Binder design against a Balneolaceae PadR domain protein

The target is the transcription regulator PadR N-terminal domain-containing protein from Balneolaceae.

Target sequence: MKLLTRTEEFILLAVWKLRDDAYSIPIQEKLNEITDKDWSLGGIYMPLERLEKRGFLKSQLSDSTPERGGRQKRIYSLTPSGKEALHHAYEVQQAIWQGVPQLLFGGN

Starting minibinder sequence: SEEEKKIIKKIAKAIKNFRVDKAEFRAALKSLIKDLREVLEDEDGDEEDAKEKLKVIIRHIRDFRIIYETFVKRVAELLEALQ

Backbone model:
């Protein structure tokens, strides 16, 4: 399984955290929050399209809800493959950090 | 009548929502076109990257077409109910 880039990981997690309200503006806001960085909408749409093409996300133009101001939005959600890719990234991160905090940060 | 006033208010709300949808579409399209232009103006610009950005623009246009068609259908239904 090919390892997610940092950007891909952040976007998949942002989509997951937003549940059924994962469309462009909330995704942008969540990414800004997570990364302490100003993402452009164009910068959001491109990775979303690529991750959907790779089968990690799916989307559809959804019906309006009060949370979206009563308007239709393209809603993204994780696929099983996207969840599996996140799980793999998490496992690699744990392996890389094994033993590091004790030796690097505190020597306990 | 009270029923007719209610329908007119629903039409007004549909129009207001569509105006917001149109404004958001224009803003998103402007951002996407800016990104495409930057790739095209870059001497080392990647032709495949430009193609991908164009595909995103096309999807955005198609989504707005659906939003427009939904708006027209809703107004037509409300106008028929006003009869």
């Amino acid at each position: 399984m090919k390892l997610l880039t940092r950007t891909e990981e952040f976007i998949l997690l942002a989509v997951w955290k937003l549940r059924d309200d994962a469309y462009s503006i909330p995704i942008q806001e969540k990414l800004n929050e997570i990364t302490d960085k100003d993402w452009s909408l164009g910068g959001i749409y491109m990775p979303l399209e690529r991750l959907e093409k790779r089968g990690f996300l799916k989307s559809q133009l959804s019906d309006s809800t009060p949370e979206r101001g009563g308007r239709q939005k393209r809603i993204y959600s994780l696929t099983p493959s996207g969840k599996e890719a996140l799980h793999h990234a998490y496992e690699v991160q744990q392996a890389i950090w094994q033993g590091v905090p004790q030796l690097l940060f505190g020597g306990n | 009548s009270e029923e007719e006033k209610k329908i007119i208010k629903k039409i007004a709300k549909a129009i207001k929502n569509f105006r917001v949808d149109k404004a958001e579409f224009r803003a998103a399209l402007k951002s996407l076109i800016k990104d495409l232009r930057e790739v095209l103006e870059d001497e080392d610009g990647d032709e495949e990257d430009a193609k991908e950005k164009l595909k995103v623009i096309i999807r955005h246009i198609r989504d707005f077409r659906i939003i427009y068609e939904t708006f027209v259908k809703r107004v037509a239904e409300l106008l028929e109910a006003l009869q």

All structures and binding outcomes here come from computation, and none has been measured.

The binder with tyrosine in place of Asp21 and lysine in place of Arg59 is predicted to underperform the running best, which is the starting design. Asp21, on the binder's first helix, forms a salt bridge with the target's loop residue Arg71, whereas tyrosine finds no lasting contact. On the second helix, lysine keeps the arginine's salt bridges to the target's Glu49 and Glu52 but drops its hydrogen bond to Ser59. Either replacement could be responsible.

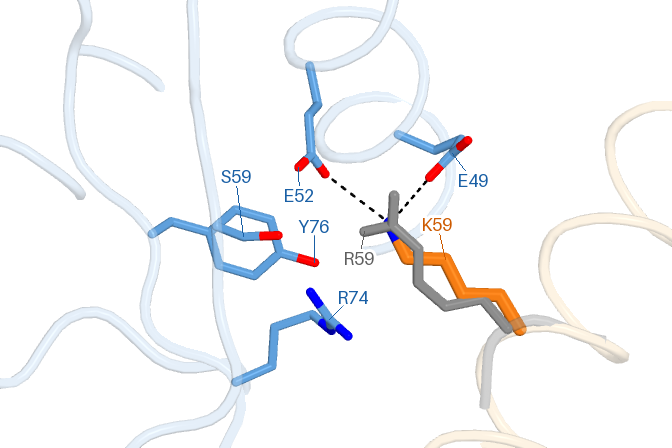
Lysine in place of Arg59 near the target's Glu49, Glu52 and Ser59, with the old side chain gray, the new one orange and target residues blue. Each close-up shows one of several predicted models, with close polar atoms joined by dashes; the text counts only contacts that most of the models share.

The predicted effect on affinity of tyrosine in place of Asp21 with glutamate in place of Arg59 is strongly detrimental. The mutant has no reliable placement on the target. Glutamate would face the target's acidic Glu49 and Glu52, so repulsion may explain why it fares worse than lysine alongside the same tyrosine.

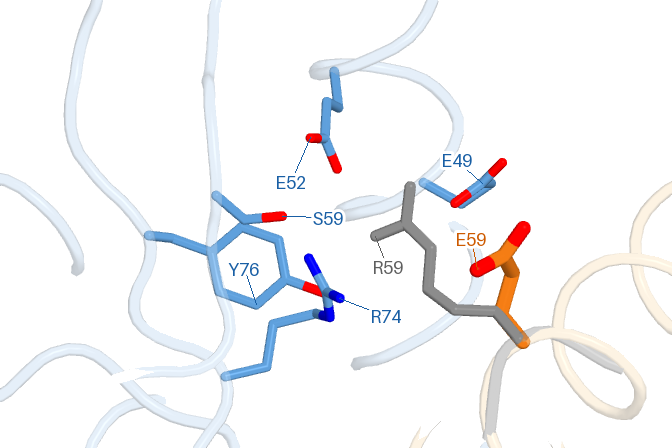
Glutamate in place of Arg59, overlaid on the earlier pose, near the target's Glu49, Glu52 and Arg74.

The computed binding call for glutamine in place of Glu24 and glycine in place of the binder's Glu52 is a large loss. No dependable complex emerges. Glu24 ordinarily pairs with the target's Arg71 and Lys73, and Glu52 with its Arg50. Neither neutral residue can form those salt bridges, and glycine may also loosen the second helix.

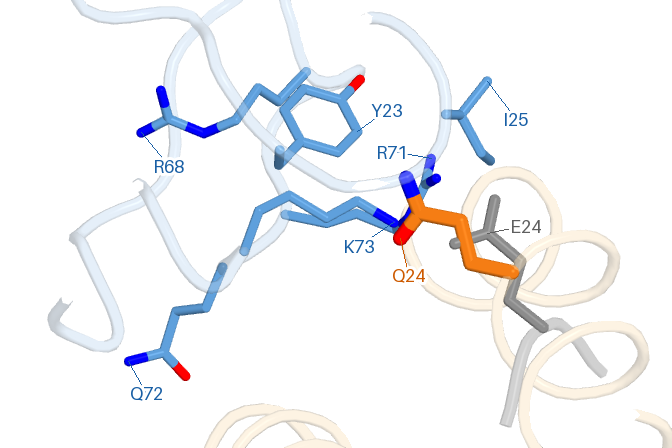
Glutamine in place of Glu24, overlaid on the earlier pose, near the target's Arg71 and Lys73.

With phenylalanine in place of Asp49 and threonine in place of the binder's Lys53, the complex is expected to be about as stable as before. Position 49 trades a salt bridge with the target's Arg50 for packing against Met46, while the short threonine mostly withdraws from that methionine. The changes may offset each other, and the starting design stays the running best.

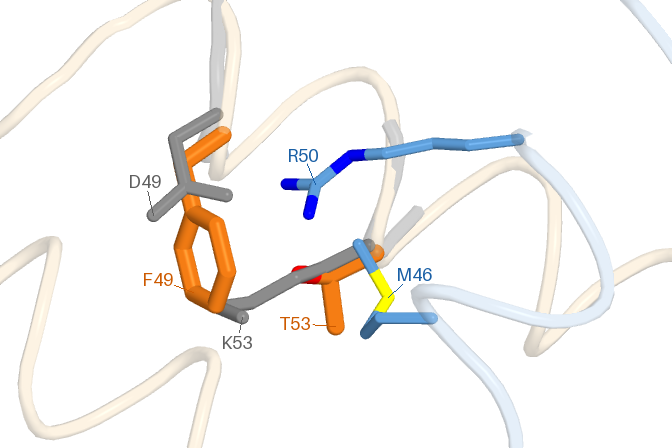
Phenylalanine in place of Asp49 and threonine in place of Lys53, beside the target's Met46 and Arg50.

For threonine in place of Ile67, predicted binding is down. Both side chains only graze the target's Gln72 from the second helix, so the contacts do not explain the decline.

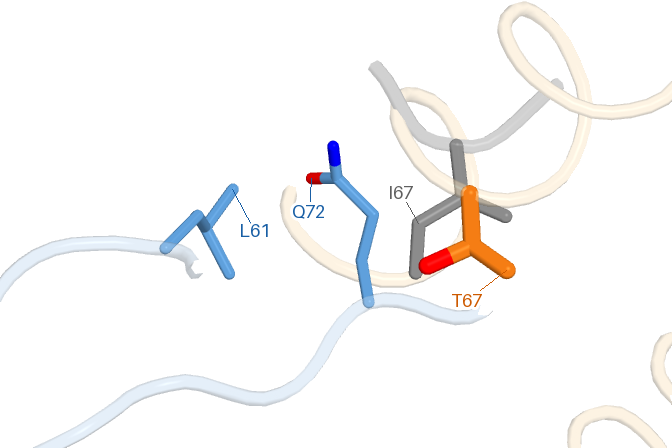
Threonine in place of Ile67, with the target's Leu61 and Gln72.

Against the running best, the mutant with isoleucine in place of Val20 roughly ties on predicted affinity. Both residues rest against the target's Arg71, and the extra carbon reaches no new partner. Valine stays.

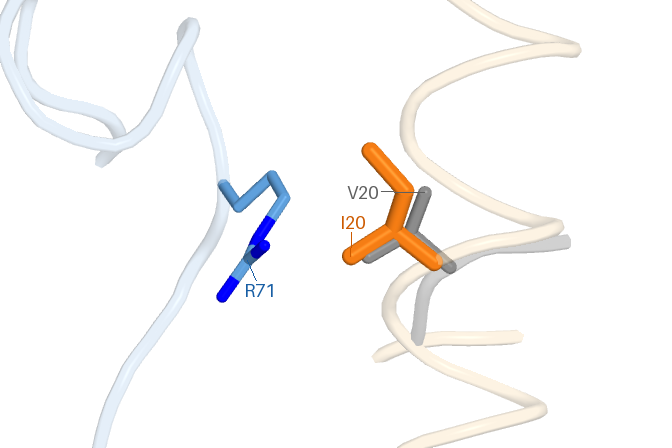
Isoleucine in place of Val20, beside the target's Arg71.

The binder with threonine in place of Ile66 is predicted to roughly match the running best. The smaller, more polar residue still lies against Leu61 on a target strand, suggesting that this contact does not need a fully hydrophobic side chain. Isoleucine is retained.

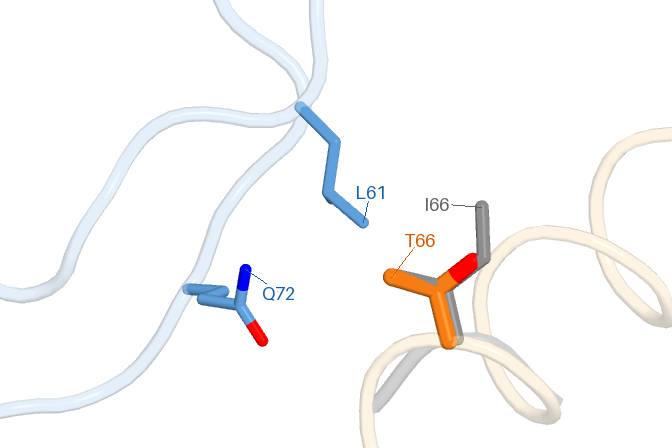
Threonine in place of Ile66, with the target's Leu61 and Gln72.

The modelled effect on affinity of valine in place of Glu24 and tyrosine in place of Arg59 is severely detrimental. The mutant's position on the target is uncertain. Both replacements remove a charge that complements the target, at Arg71 and Lys73 for the first and at Glu49 and Glu52 for the second. Their shares of the loss cannot be separated.

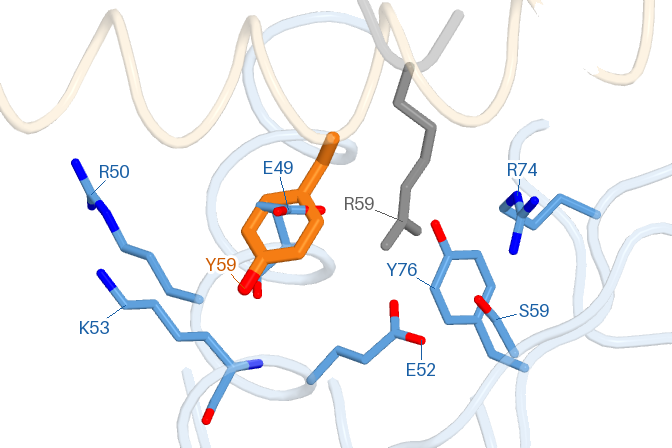
Tyrosine in place of Arg59, overlaid on the earlier pose, near the target's Glu49, Glu52 and Arg74.

The predicted binding call for alanine in place of Asn17 and isoleucine in place of Leu32 is a loss. These first-helix positions keep their respective contacts with the target's Arg71 and Tyr45. The binder's Lys53 now sits near the target's Arg50, and repulsion there might contribute, but the contacts offer no firm explanation.

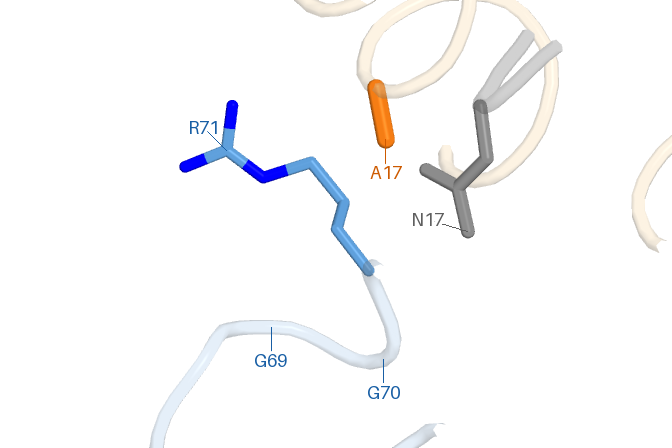
Alanine in place of Asn17, near the target's Gly69, Gly70 and Arg71.

Assuming the binder acquires only tyrosine in place of Asp21, the modelled complex will be much less stable. It has no trustworthy pose. A bulky ring may fit poorly where aspartate meets the target's Arg71. Since tyrosine alone does this much, the earlier glutamate at position 59 cannot be singled out for blame. Why the pairing with lysine suffers less is unexplained.

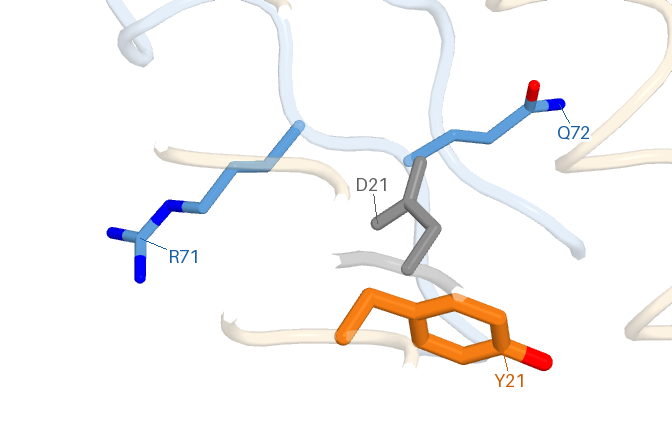
Tyrosine in place of Asp21, near the target's Arg71 and Gln72.

Here is the prediction for tyrosine in place of the binder's Lys53: binding is up. Both residues lie against Met46 on a target helix, but an aromatic ring plausibly suits methionine better, and it removes a positive charge from the neighborhood of the target's Arg50. The binder's Glu52 also settles against Met46 as Val56 leaves it. This mutant becomes the running best.

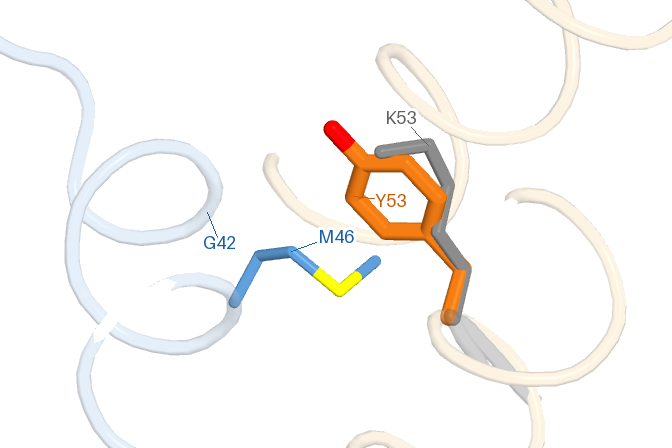
Tyrosine in place of Lys53, beside the target's Gly42 and Met46.

Against the new running best, the mutant with asparagine in place of Ser31 and aspartate in place of Arg59 loses heavily on predicted affinity. No convincing binding arrangement is found. Ser31 hydrogen-bonds to the backbone of the target's Gly42, a close approach that may not accommodate asparagine. Aspartate meanwhile puts a negative charge by the target's Glu49 and Glu52. Either could be disruptive.

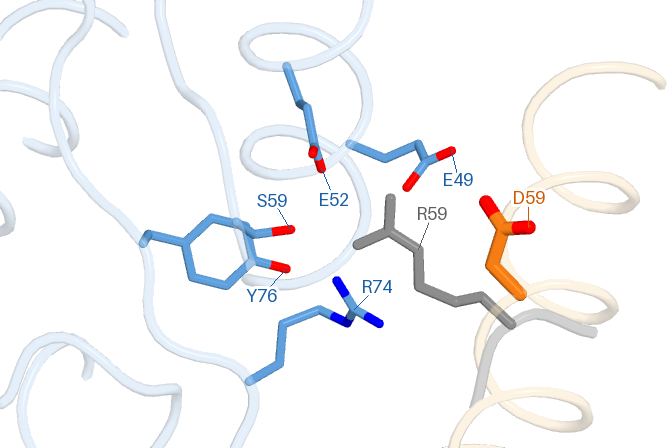
Aspartate in place of Arg59, near the target's Glu49, Glu52 and Arg74.

The binder with leucine in place of its Glu52 and asparagine in place of His60 is predicted to outbind the running best. Where glutamate now touches only the target's Met46, leucine spreads across Met46, Glu49 and Arg50, probably using the nonpolar stretches of those side chains. Asparagine turns the histidine's packing against the target's Tyr45 into a hydrogen bond, and the binder's Lys55 gains a salt bridge to Glu49. The credit belongs to the pair, and both are carried forward.

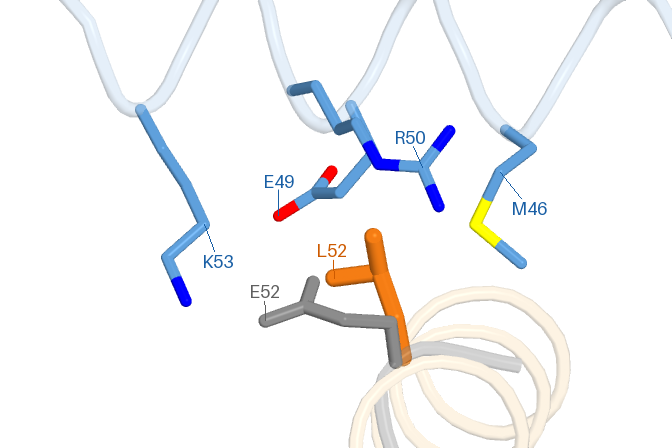
Leucine in place of the binder's Glu52, beside the target's Met46, Glu49 and Arg50.

Essentially no effect on affinity is expected from glutamate in place of Asp35 with lysine in place of Leu52. The longer glutamate reaches from the first helix to hydrogen-bond with the target's Ser40 and rest on Gly42 and Gly43, which aspartate only brushes. Lysine keeps the Met46 contact but brings a like charge near the target's Arg50. The binder's Arg59 also exchanges its salt bridge with Glu49 for a hydrogen bond to Tyr76. Gains and losses may cancel, and neither replacement is kept.

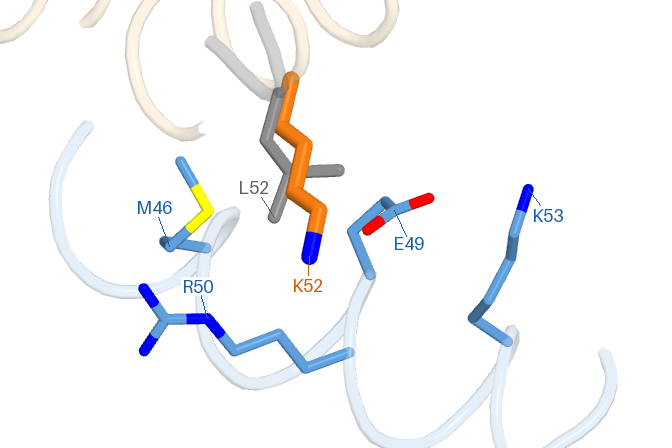
Lysine in place of Leu52, beside the target's Met46, Glu49 and Arg50.

The modelled binding call for histidine in place of Val56 is a large loss. Valine sits mid-interface against the target's Tyr45 and Glu49. Histidine still touches Tyr45 and hydrogen-bonds to Glu49, but the binder's Asn60 loses its bond to Tyr45 and Leu32 loses contact with Gly42. The larger polar ring seems to disturb the surrounding fit by more than its new bond repays.

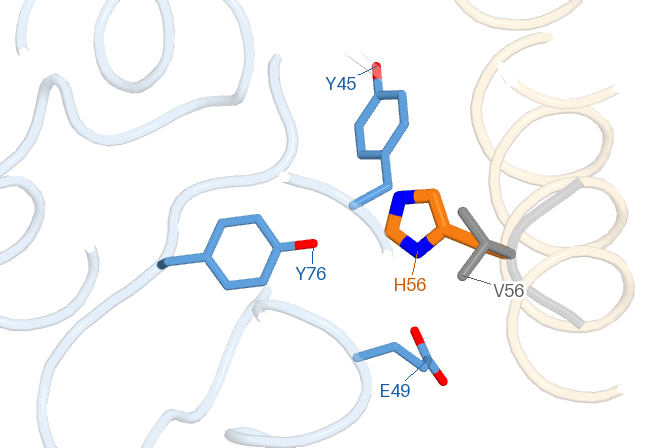
Histidine in place of Val56, near the target's Tyr45, Glu49 and Tyr76.

With lysine in place of Leu32 and valine in place of Asp49, the complex is predicted to be far less stable. The mutant cannot be placed with confidence. Lysine brings a charge to where leucine covers the target's Gly42 and Tyr45, and valine gives up the salt bridge to Arg50. That bridge was lost earlier without a net penalty, which casts suspicion on the lysine without isolating it.

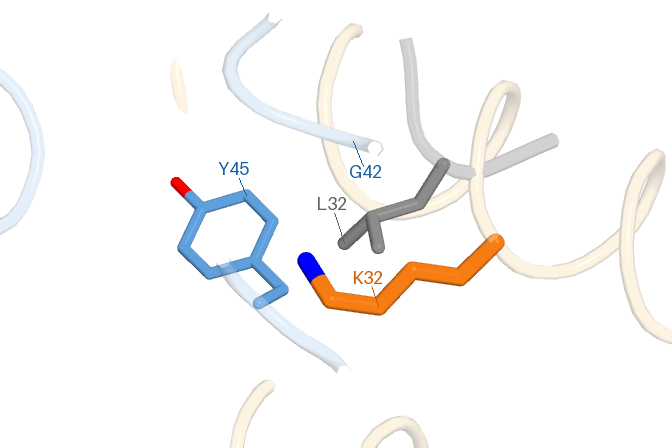
Lysine in place of Leu32, beside the target's Gly42 and Tyr45.

For serine in place of Leu32 and histidine in place of Leu52, computed binding is down. Serine is too short to do more than skim the target's Gly42 and Tyr45. Histidine keeps the leucine's contacts and adds a hydrogen bond to the target's Glu49, yet the binder's Lys55 and Arg59 lose their salt bridges to that glutamate, and Asn60 loses its bond to Tyr45. Thinner packing and the rearranged polar contacts may both matter.

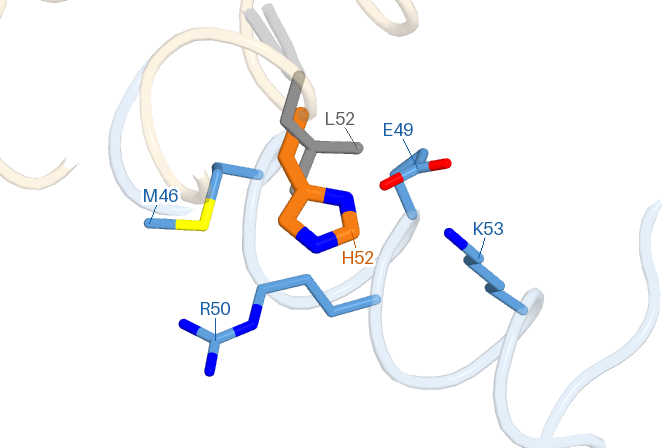
Histidine in place of Leu52, beside the target's Met46, Glu49 and Arg50.

Against the running best, the mutant with serine in place of Asp21 and isoleucine in place of Val56 wins on predicted affinity. Serine holds the target's Arg71 by a hydrogen bond instead of a salt bridge, suggesting that a small polar residue suffices. Isoleucine keeps the valine's contacts with Tyr45 and Glu49 and may fill the space better. The binder's Lys13 and Ile67 gain packing against the target's Gly69 and Gln72 respectively, while the salt bridges from Glu24 to Lys73 and from Arg59 to Glu49 disappear. Neither replacement is isolated, and both are kept.

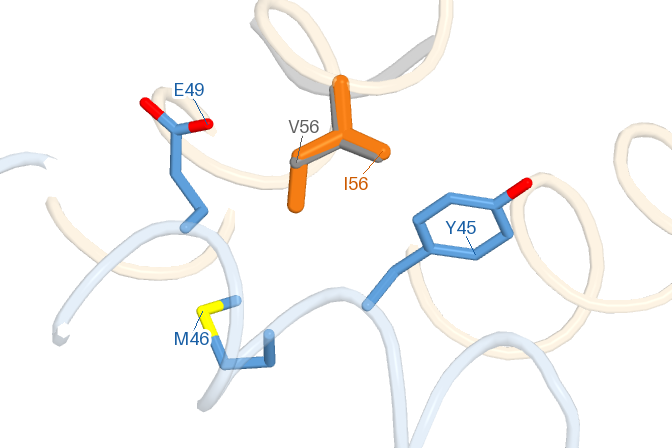
Isoleucine in place of Val56, beside the target's Tyr45, Met46 and Glu49.

This last mutant is the best design overall, with a confidently modelled interface and predicted binding far better than the start's. It carries Ser21, Leu52, Tyr53, Ile56 and Asn60.

Final sequence: SEEEKKIIKKIAKAIKNFRVSKAEFRAALKSLIKDLREVLEDEDGDEEDAKLYLKIIIRNIRDFRIIYETFVKRVAELLEALQ

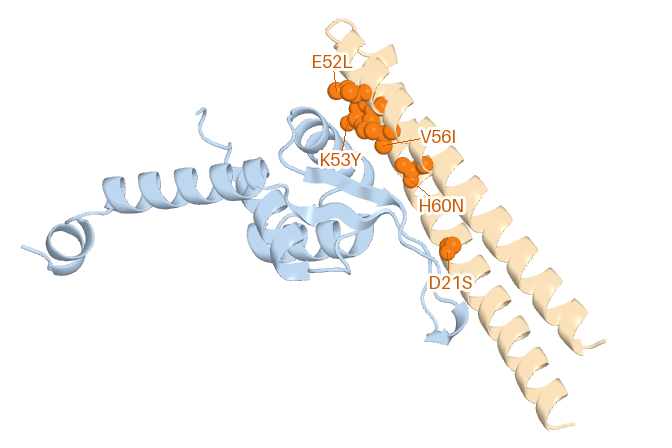
The final complex, with the target pale blue, the binder pale orange and the side chains that differ from the start as orange spheres.

The predictions favor nonpolar cover over the target helix bearing Tyr45 and Met46. Binder position 53 does well with an aromatic ring against Met46, the only gain traced to a single replacement. Leucine at 32 and 52 and a branched aliphatic residue at 56 complete the patch, with Asn60 and Ser31 supplying hydrogen bonds to Tyr45 and the nearby backbone. Histidine at 56 is disfavored, and every mutant that changes Leu32 does worse, though always alongside another replacement.

Around this patch, the predictions favor polar residues matched to the target's charges. Its Arg71 is best served by a small polar residue at binder position 21 and an acid at 24, and tyrosine at 21 is to be avoided. The target's Glu49 and Glu52 pair with the binder's Lys55 and Arg59, and its Arg50 and Arg74 with Asp49 and Asp63. Keeping Glu24 and Arg59 is the safer choice, although neither is tested alone. Binder positions 20 and 66 tolerate the modest changes tried, whereas 67 is predicted to prefer isoleucine to threonine beside the target's Gln72.